Student: This site poses a mixed chemical problem. The target, FAM136A, offers a helical surface where greasy side chains sit among polar amides and a few acids. A binder has to cover the greasy parts without leaving the polar ones unsatisfied. The binder is a nanobody, and residues are numbered straight along each chain.
Target sequence: MAEEQQNRLQNAIDTMVKSLERDNIRKMQGKMFRCSAQCCEDNGASMQQVHHCIERCHTPLAQAQSLVTNELERFQNRLARCTMHCNDKAKDSFDSGSKEAQVKAQLEGCVIKCAEEHMNLIPSMTKKLKDALAQADK
Starting binder: QVQLQESGGGLVQAGGSLRLSCAGSGRGFGYMPSAWFRQAPGKEREFVSSIKPFGGSPVYRDSVKGRFTIARDNAANAVYLQMNSLKPEDTAVYYCAAYDKLFGKRYWGQGTQVTVSS

This is the structural model for those sequences.
Amino acid sequence: MAEEQQNRLQNAIDTMVKSLERDNIRKMQGKMFRCSAQCCEDNGASMQQVHHCIERCHTPLAQAQSLVTNELERFQNRLARCTMHCNDKAKDSFDSGSKEAQVKAQLEGCVIKCAEEHMNLIPSMTKKLKDALAQADK
Amino acid sequence: QVQLQESGGGLVQAGGSLRLSCAGSGRGFGYMPSAWFRQAPGKEREFVSSIKPFGGSPVYRDSVKGRFTIARDNAANAVYLQMNSLKPEDTAVYYCAAYDKLFGKRYWGQGTQVTVSS
């Protein structure tokens, strides 16, 4: 059923997001806070210099957040294009005179295939993201 | 099924502050963009602020920029709205929302009342 595949895909992405936060983002957030605290220890710095220092400390974390968000959006858009193609094929079948029950079964099967194919991409996407986050953390 | 529960509303004097919390649960909340909407009596529900997963790219309604800050804590599955310099015009029921872009579904919380007195 398409609902079961939706749940599996949601759970897999949720697991990936939790792993990226625990293993990568949280560590970078800790570094950002320590960096910011050091900015505040320079008694000779102007108010503007301290602010600028703290802003620089936030850059690696902001880049990491953008990397994850951008990859998630790319994945979501790929899946959306896949399911939109399924809807187009179902509409063509309906317009060609296929029975409604047959069209619904065709649509469901197509959407399940989209979900399964995109499920298979999650391990490589997770590795790509972890590698990119590890590199950004240098 | 994503479930959302708001908290932190209440009565506050103009110029005061409140912090709203939204606890999210269910499959997929962690990858969904989140938002706050509000609805004053007799008015349409309106956008207040949104934030992408992992806290990037917050967006604000013009009338709340500089006063409201949205934040996301993925470890806690929570979204926050810090509301400062509150005005009577901010009086509304505030709703947390999450959007599952994968399946085109939007989820809503039950809302929390914010009342700003002069």
């Amino acid at each position: 059923m398409a609902e079961e595949q939706q749940n599996r895909l949601q759970n897999a992405i949720d697991t990936m997001v939790k792993s990226l936060e625990r293993d990568n983002i949280r560590k970078m957030q800790g570094k950002m806070f320590r960096c910011s605290a050091q900015c505040c220890e320079d008694n000779g710095a102007s108010m503007q210099q301290v602010h600028h220092c703290i802003e620089r400390c936030h850059t690696p974390l902001a880049q990491a957040q953008s990397l994850v968000t951008n990859e998630l959006e790319r994945f979501q858009n790929r899946l959306a294009r896949c399911t939109m193609h399924c809807n187009d094929k179902a509409k063509d079948s309906f317009d060609s005179g296929s029975k409604e029950a047959q069209v619904k079964a065709q649509l469901e099967g197509c959407v399940i295939k989209c979900a399964e194919e995109h499920m298979n991409l999650i391990p490589s996407m997770t590795k790509k993201l972890k590698d990119a986050l590890a590199q950004a953390d240098k | 099924q994503v479930q959302l529960q708001e908290s932190g509303g209440g009565l506050v004097q103009a110029g005061g502050s409140l912090r709203l919390s939204c606890a999210g649960s269910g499959r997929g909340f962690g990858y969904m963009p989140s938002a706050w909407f509000r609805q004053a009596p007799g008015k349409e529900r309106e956008f207040v602020s949104s934030i992408k997963p992992f806290g990037g790219s917050p967006v604000y309604r013009d009338s709340v920029k500089g006063r409201f800050t949205i934040a996301r804590d993925n470890a806690a599955n929570a979204v926050y709205l810090q509301m400062n310099s509150l005005k009577p015009e901010d009086t509304a029921v505030y709703y947390c929302a999450a959007y599952d872009k994968l399946f085109g579904k939007r989820y809503w919380g039950q809302g929390t009342q914010v009342t700003v007195s002069s």
What should I know before we look at changes?

Tutor: Everything here, structures and outcomes alike, is computed; no assay stands behind it, so whether any of these designs really binds is unknown. In the starting model, three binder loops touch the target. In CDR1, Y31 lies against the target's Q10, I13 and L72. In CDR2, F54 covers V17, I25, Q65 and V68, while K52 forms a salt bridge with E73. In CDR3, L102 meets F75, Q76 and L79, and F103 meets Q6 and Q10. Each round is compared with the parent, the best design so far.

Student: Round one changes R27S in CDR1 and K52H in CDR2. Do they weaken binding?

Tutor: No, predicted binding looks about the same, so the starting design stays the parent. R27 rests against the target's N7; S27 instead hydrogen-bonds to N11. K52 touches T69 and pairs with E73, whereas H52 keeps only T69. The salt bridge may therefore matter little, though S27 could be hiding a cost.

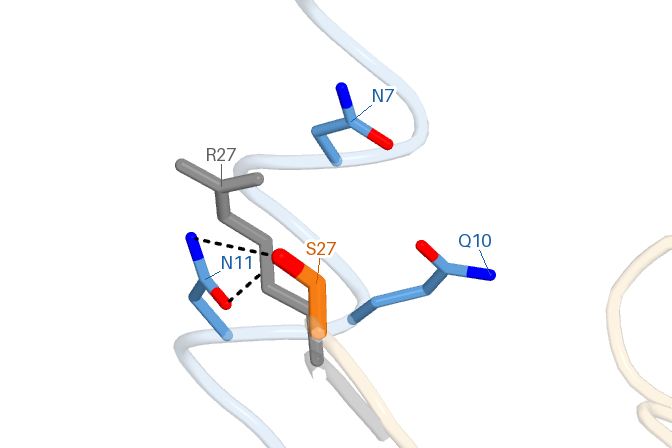
Close-up of R27S, with the old side chain in gray, the new one in orange and target residues N7, Q10 and N11 in blue. Only one of the repeated predictions is pictured each time, with dashes for its possible hydrogen bonds; a bond that most other predictions lack is treated as absent in the text.

Student: Next, F29A in CDR1 and G56Q in CDR2. Identify their impact on binding strength.

Tutor: Predicted binding strength decreases, and the parent is kept. Before the change, F29 has only slight contact with the target's D14, and G56 only slight contact with Q65. The model finds no trustworthy placement for the variant, so there are no new contacts to compare. Such small contacts don't explain the loss, and the pair can't be split.

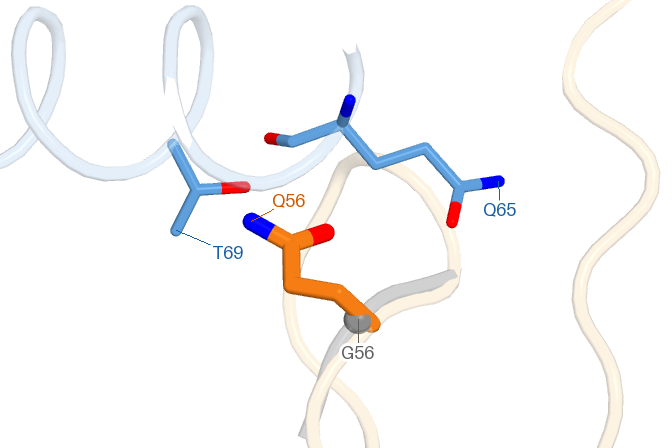
Close-up of G56Q, laid onto the earlier design's pose, near target residues Q65 and T69.

Student: Now R27Q with G56V. Is binding gained or reduced?

Tutor: Gained, according to the prediction, and both changes carry forward into a new parent. R27's contact with N7 gives way to Q27 lying against N11. V56 now rests on Q65, which G56 hardly reached. Elsewhere, K52 also touches E73 and F103 reaches L9, while G30 loses its backbone hydrogen bond to D14. Valine's added side chain probably supplies some of the new contact, but nothing separates its share from Q27's.

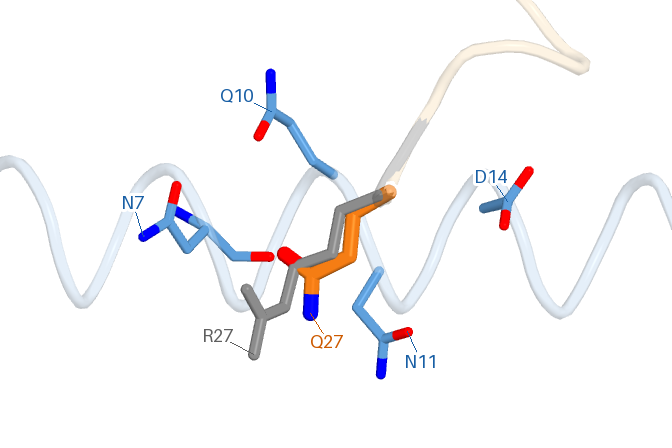
Close-up of R27Q beside target residues N7, Q10, N11 and D14.

Student: Does Y31Q, in CDR1, leave binding intact?

Tutor: No, it is predicted to impair binding severely, so Y31 stays. Y31 sits against the target's Q10, I13 and L72, and with Q31 the model no longer settles on a believable pose. This is a single change, so the loss belongs to it. Glutamine is polar and has no ring, which likely suits greasy I13 and L72 poorly.

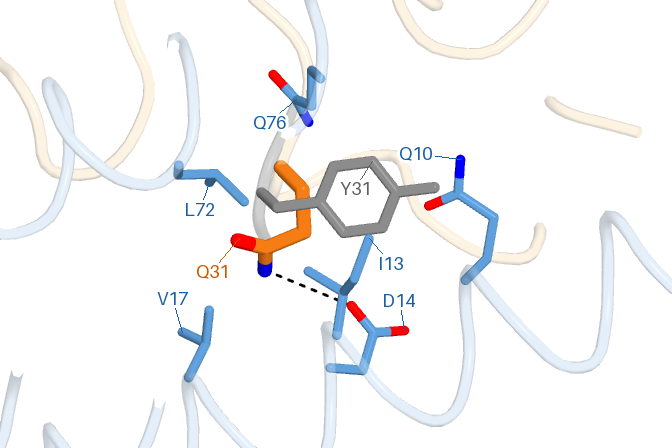
Close-up of Y31Q among target residues Q10, I13, D14, V17, L72 and Q76.

Student: I'm worried K101Q and L102M, both in CDR3, might wreck binding. Should I be?

Tutor: No, together they are predicted to enhance it, and both join the parent. K101 touches Q76 and hydrogen-bonds to N77; Q101 makes only slight contact with Q76, N77 and A80. M102 keeps L102's neighbors F75, Q76 and L79 and adds L9, while Y31 gains Q76. Methionine is greasy, so the extra contact with L9 is a plausible source of the gain, though the two changes aren't separated.

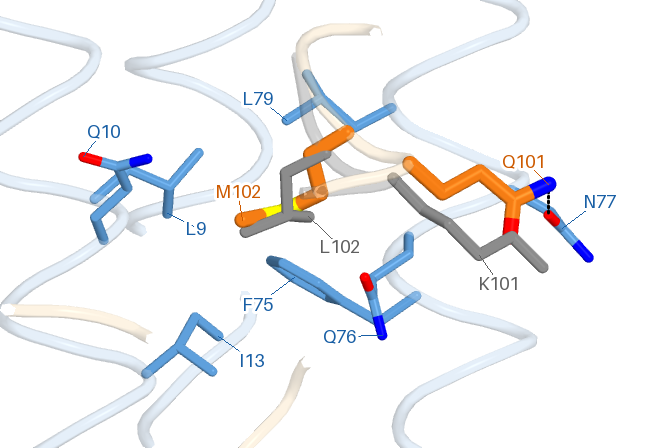
Close-up of L102M and K101Q, with target residues including L9, F75, Q76, N77 and L79.

Student: Does F54L, in CDR2, weaken binding?

Tutor: Yes, by a large margin in the prediction, so F54 stays. F54 covers the target's V17, E21, Q65 and V68, but L54 keeps only Q65 and V68. Y31 also loses L72, despite gaining a backbone hydrogen bond to Q76. Leucine is greasy too, but it is smaller and has no aromatic ring, so it probably can't cover the same area.

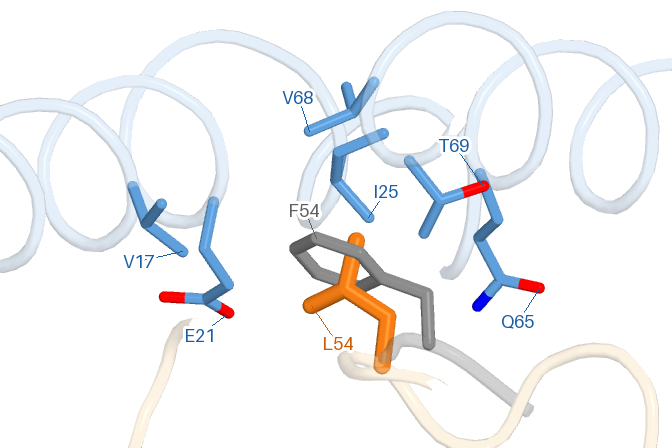
Close-up of F54L, with target residues V17, E21, I25, Q65, V68 and T69.

Student: Identify the impact of G30S in CDR1 plus P53W in CDR2.

Tutor: Predicted binding strength decreases sharply, and neither change is kept. S30 gains a hydrogen bond to D14, where G30 had only slight contact. P53 gives up its backbone hydrogen bond to T69, and W53 lies against L72 instead. Y31 loses L72, while F54 loses V17 and E21. Tryptophan is far bulkier than proline and may displace those two aromatics, but S30 came along too.

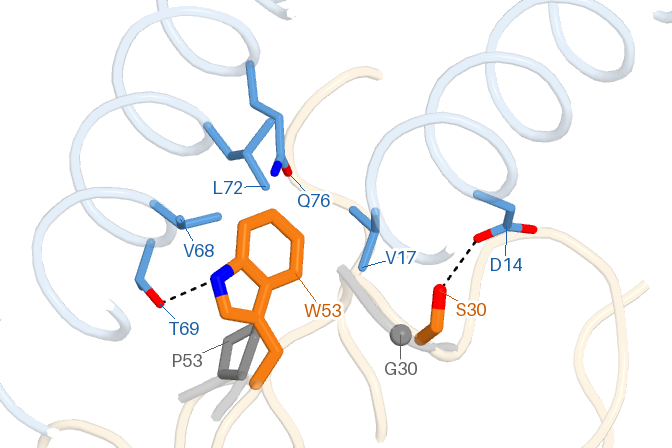
Close-up of P53W and G30S, with target residues including D14, V17, T69 and L72.

Student: Then P53R and V56T, both in CDR2. Is binding gained or reduced?

Tutor: Reduced, and heavily, in the prediction; the parent stands. P53's backbone hydrogen bond to T69 disappears, and R53 ends up against V17. V56 touches Q65 and T69, while T56 has no lasting contact. M102 and F103 pick up new contacts with T83, and F103 with V111 as well, but Y31 loses L72 and Q76, and F54 loses V17. A charged arginine beside greasy V17 is a likely poor match, though T56 may share the blame.

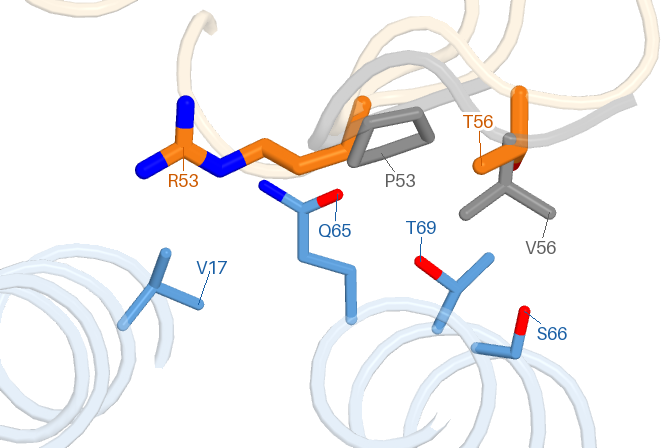
Close-up of V56T and P53R, with target residues V17, Q65, S66 and T69.

Student: Do P53W and F54L together leave binding intact?

Tutor: No, the pair is predicted to impair it badly, and the parent is unchanged. The binder shifts on the target. W53 touches V17 and V68 but loses the backbone bond to T69, and L54 keeps only Q65 of F54's four neighbors. Y31 loses Q76, K52 loses its contact with E73, and Q1 loses a hydrogen bond to N7. F54L is costly by itself, so it probably contributes here, but W53's share is unclear.

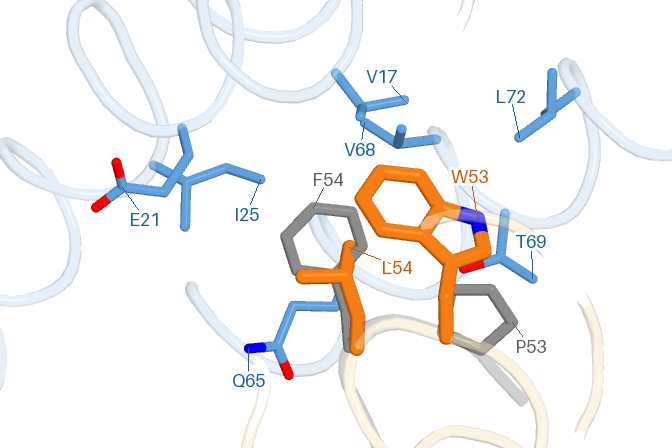
Close-up of F54L and P53W, with target residues including V17, E21, Q65, V68 and L72.

Student: I'm worried M102G, in CDR3, might wreck binding. Should I be?

Tutor: No, it is predicted to strengthen binding, and G102 goes into the parent. M102's contacts with L9, F75, Q76 and L79 vanish, and G102 makes a backbone hydrogen bond to T83. Nearby, D100 hydrogen-bonds to Q76, and F103 now touches T83 and V111. Since glycine has no side chain, it may simply make room for its neighbors to engage.

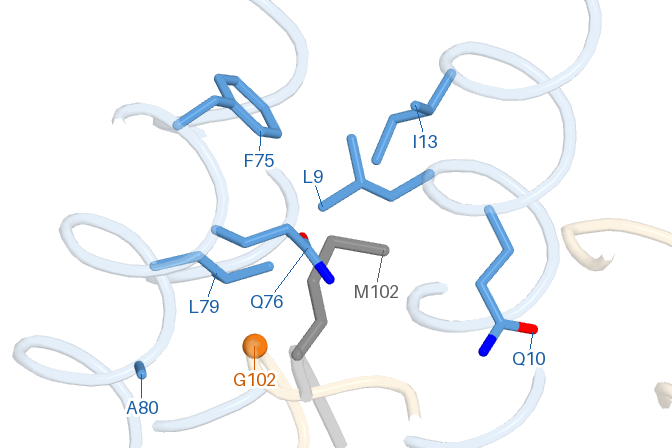
Close-up of M102G, with target residues including L9, F75, Q76 and L79.

Student: Does F54L combined with G102Y weaken binding?

Tutor: Yes, very much so in the prediction, so F54 and G102 remain. The binder takes up a different pose: L54 moves to L9, Q10 and L79, with a backbone hydrogen bond to Q10, while Y102 lands on V17, V68 and L72. F54 had been on V17, E21, I25 and Q65. Putting a large ring where there was no side chain may help drive the rearrangement, but F54L is harmful without it.

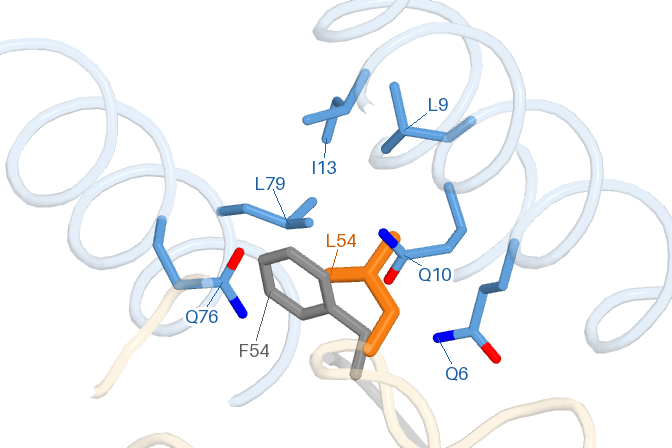
Close-up of F54L, with the old binder laid onto the new pose, near target residues Q6, L9, Q10, I13, Q76 and L79.

Student: Identify the impact of Y31F in CDR1 plus F103L in CDR3.

Tutor: Predicted binding strength falls steeply, and the parent holds. Y31 touches Q10, I13, L72 and Q76, and F103 touches Q6, L9, L79, T83, V111 and A115. The model offers no reliable pose for the variant. F31 keeps the ring and loses only the hydroxyl, while L103 loses a ring, so the second change looks the more disruptive, but nothing here proves it.

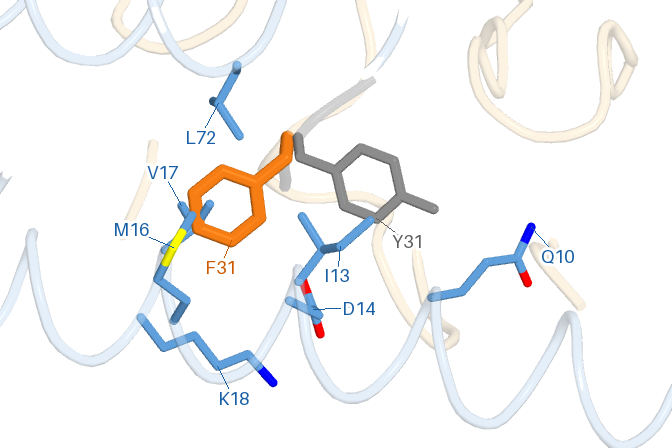
Close-up of Y31F, laid onto the earlier design's pose, with target residues including Q10, I13, V17 and L72.

Student: G102A and F103P, side by side in CDR3: is binding gained or reduced?

Tutor: Reduced, again by a wide margin in the prediction, and neither is carried forward. G102's backbone hydrogen bond to T83 and F103's broad contact, from Q6 and L9 to V111 and A115, have no dependable counterpart in the variant. Proline is smaller than phenylalanine and lacks its aromatic ring, so it probably fills that area poorly. Alanine's own effect stays unknown.

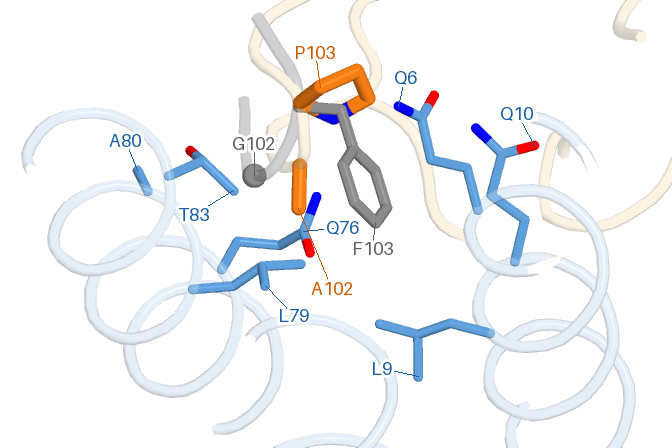
Close-up of F103P and G102A, laid onto the earlier design's pose, with target residues including Q6, L9, L79 and T83.

Student: Do D100Y and F103H, also in CDR3, leave binding intact?

Tutor: No, they are predicted to impair it greatly, so the parent is retained. D100 hydrogen-bonds to the target's Q10 and Q76, and F103 sits among mostly greasy residues. No credible pose emerges with Y100 and H103. Histidine has a ring but is more polar than phenylalanine, a likely mismatch with L9, L79 and V111. Losing D100's acid group could matter as well.

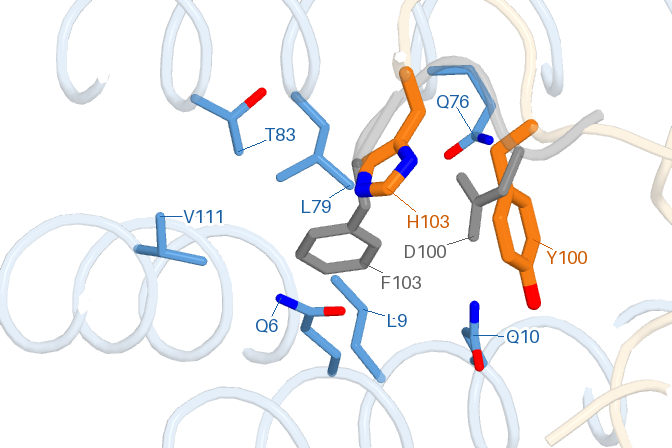
Close-up of F103H and D100Y, laid onto the earlier design's pose, with target residues including Q10, Q76, L79 and V111.

Student: I'm worried D100F and F103R might wreck binding. Should I be?

Tutor: Yes, binding is predicted to worsen dramatically, and the parent stays put. F100 can't replace the hydrogen bonds that D100's side chain makes to Q10 and Q76, and R103 brings a positive charge to F103's greasy surroundings. Either could plausibly do the damage. The model gives no pose firm enough to tell them apart.

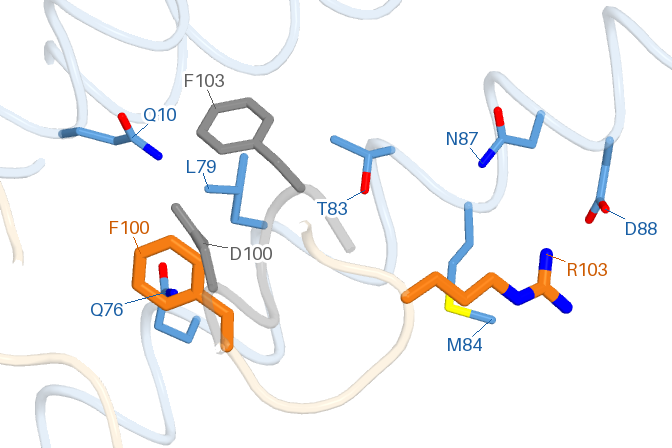
Close-up of F103R and D100F, laid onto the earlier design's pose, with target residues including Q10, Q76, L79 and T83.

Student: Q27R and V56G put back the starting residues at both positions. Does that weaken binding?

Tutor: Yes, it does in the prediction, though less drastically than the rounds just before, and Q27 and V56 stay. R27 actually gains contact, touching N7, Q10 and N11 and hydrogen-bonding to N7. G56 loses V56's hold on Q65 and T69. P53 loses its backbone bond to T69, F54 loses I25 and D100 loses Q76, while G102 gains a backbone bond to Q76. The missing valine side chain is a reasonable suspect, but the changes came as a pair.

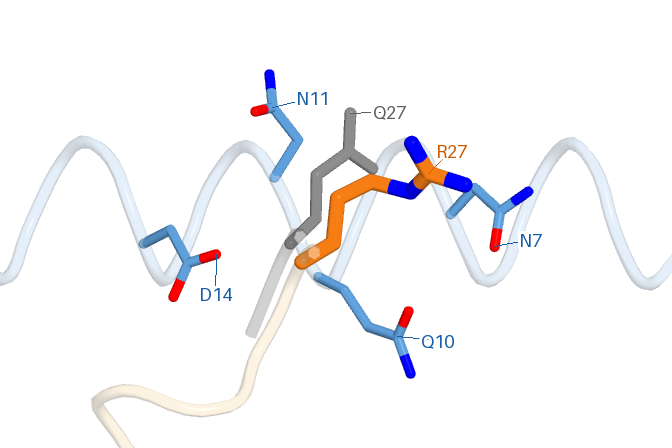
Close-up of Q27R beside target residues N7, Q10, N11 and D14.

Student: Identify the impact of Q27E alone, in CDR1.

Tutor: Predicted binding strength is essentially unaffected, so the parent keeps Q27. Q27 rests on N11, and E27 touches both Q10 and N11. Those neighbors are uncharged and polar, so a negative charge of similar size is probably tolerated there.

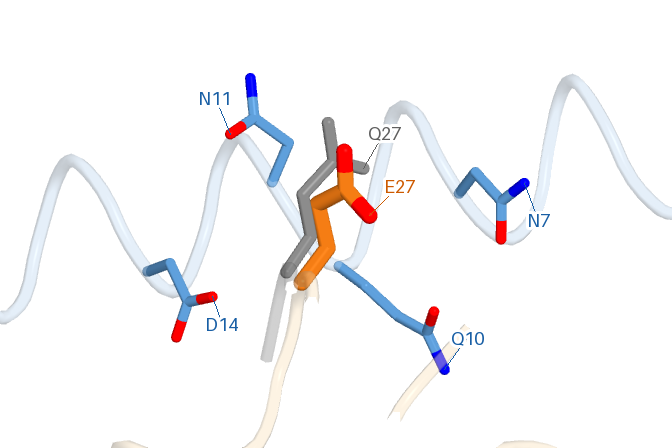
Close-up of Q27E beside target residues N7, Q10, N11 and D14.

Student: V56I in CDR2 with G102L in CDR3: is binding gained or reduced?

Tutor: Reduced, by a large amount in the prediction, and the parent stands. V56 touches Q65 and T69, and G102 makes its backbone bond to T83; with I56 and L102, no pose can be trusted. Isoleucine is only slightly larger than valine, whereas leucine adds a whole side chain at G102, so crowding there is a possible cause. Still, the starting design carried leucine at 102, and the contacts don't settle it.

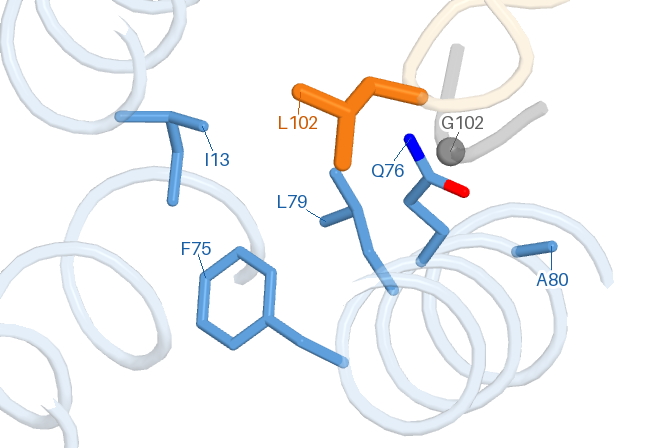
Close-up of G102L, with target residues I13, F75, Q76, L79 and A80.

Student: So which design comes out best overall?

Tutor: The one from the M102G round. Relative to the start it carries R27Q, G56V, K101Q and L102G, and its predicted binding is far stronger, with a confidently modelled interface.
Best design: QVQLQESGGGLVQAGGSLRLSCAGSGQGFGYMPSAWFRQAPGKEREFVSSIKPFGVSPVYRDSVKGRFTIARDNAANAVYLQMNSLKPEDTAVYYCAAYDQGFGKRYWGQGTQVTVSS

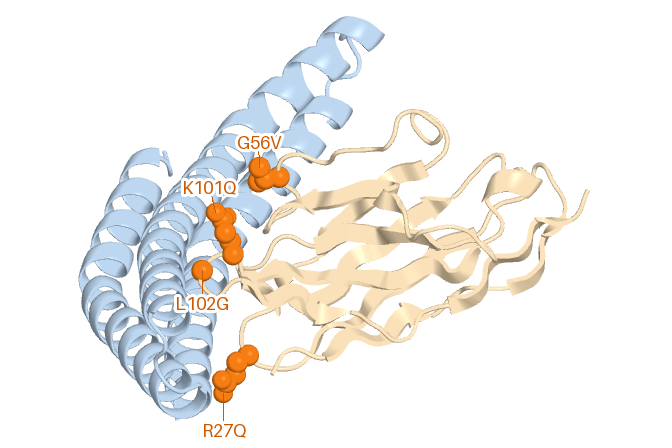
The whole complex, with the target in pale blue, the binder in pale orange and the side chains that differ from the start as orange spheres.

Student: What does this target want from a binder, then?

Tutor: The predictions favor aromatic side chains at three positions. F54 covers V17, E21, I25 and Q65, and even leucine alone is costly there. Y31 serves Q10, I13, L72 and Q76; glutamine alone fails, while phenylalanine remains unresolved. F103 fills the area around L9, L79 and V111. Leucine, proline, histidine and arginine all coincide with large losses there, though always alongside another change.

Around those anchors, the predictions favor keeping D100, which hydrogen-bonds to Q10 and Q76, and P53, whose backbone bonds to T69. Replacements at both did badly, but never alone. At 56, valine looks better than glycine, threonine or isoleucine, again only from paired changes. At 102, glycine beats methionine in a clean comparison, and larger side chains are best treated with caution.

Position 27 is forgiving: glutamine and glutamate are predicted to be nearly equal. K52's salt bridge with E73 may be dispensable, since histidine, paired with R27S, costs little. What to avoid is shrinking or polarizing the aromatic anchors, and crowding 53 or 102. New contacts elsewhere don't reliably make up for a lost anchor.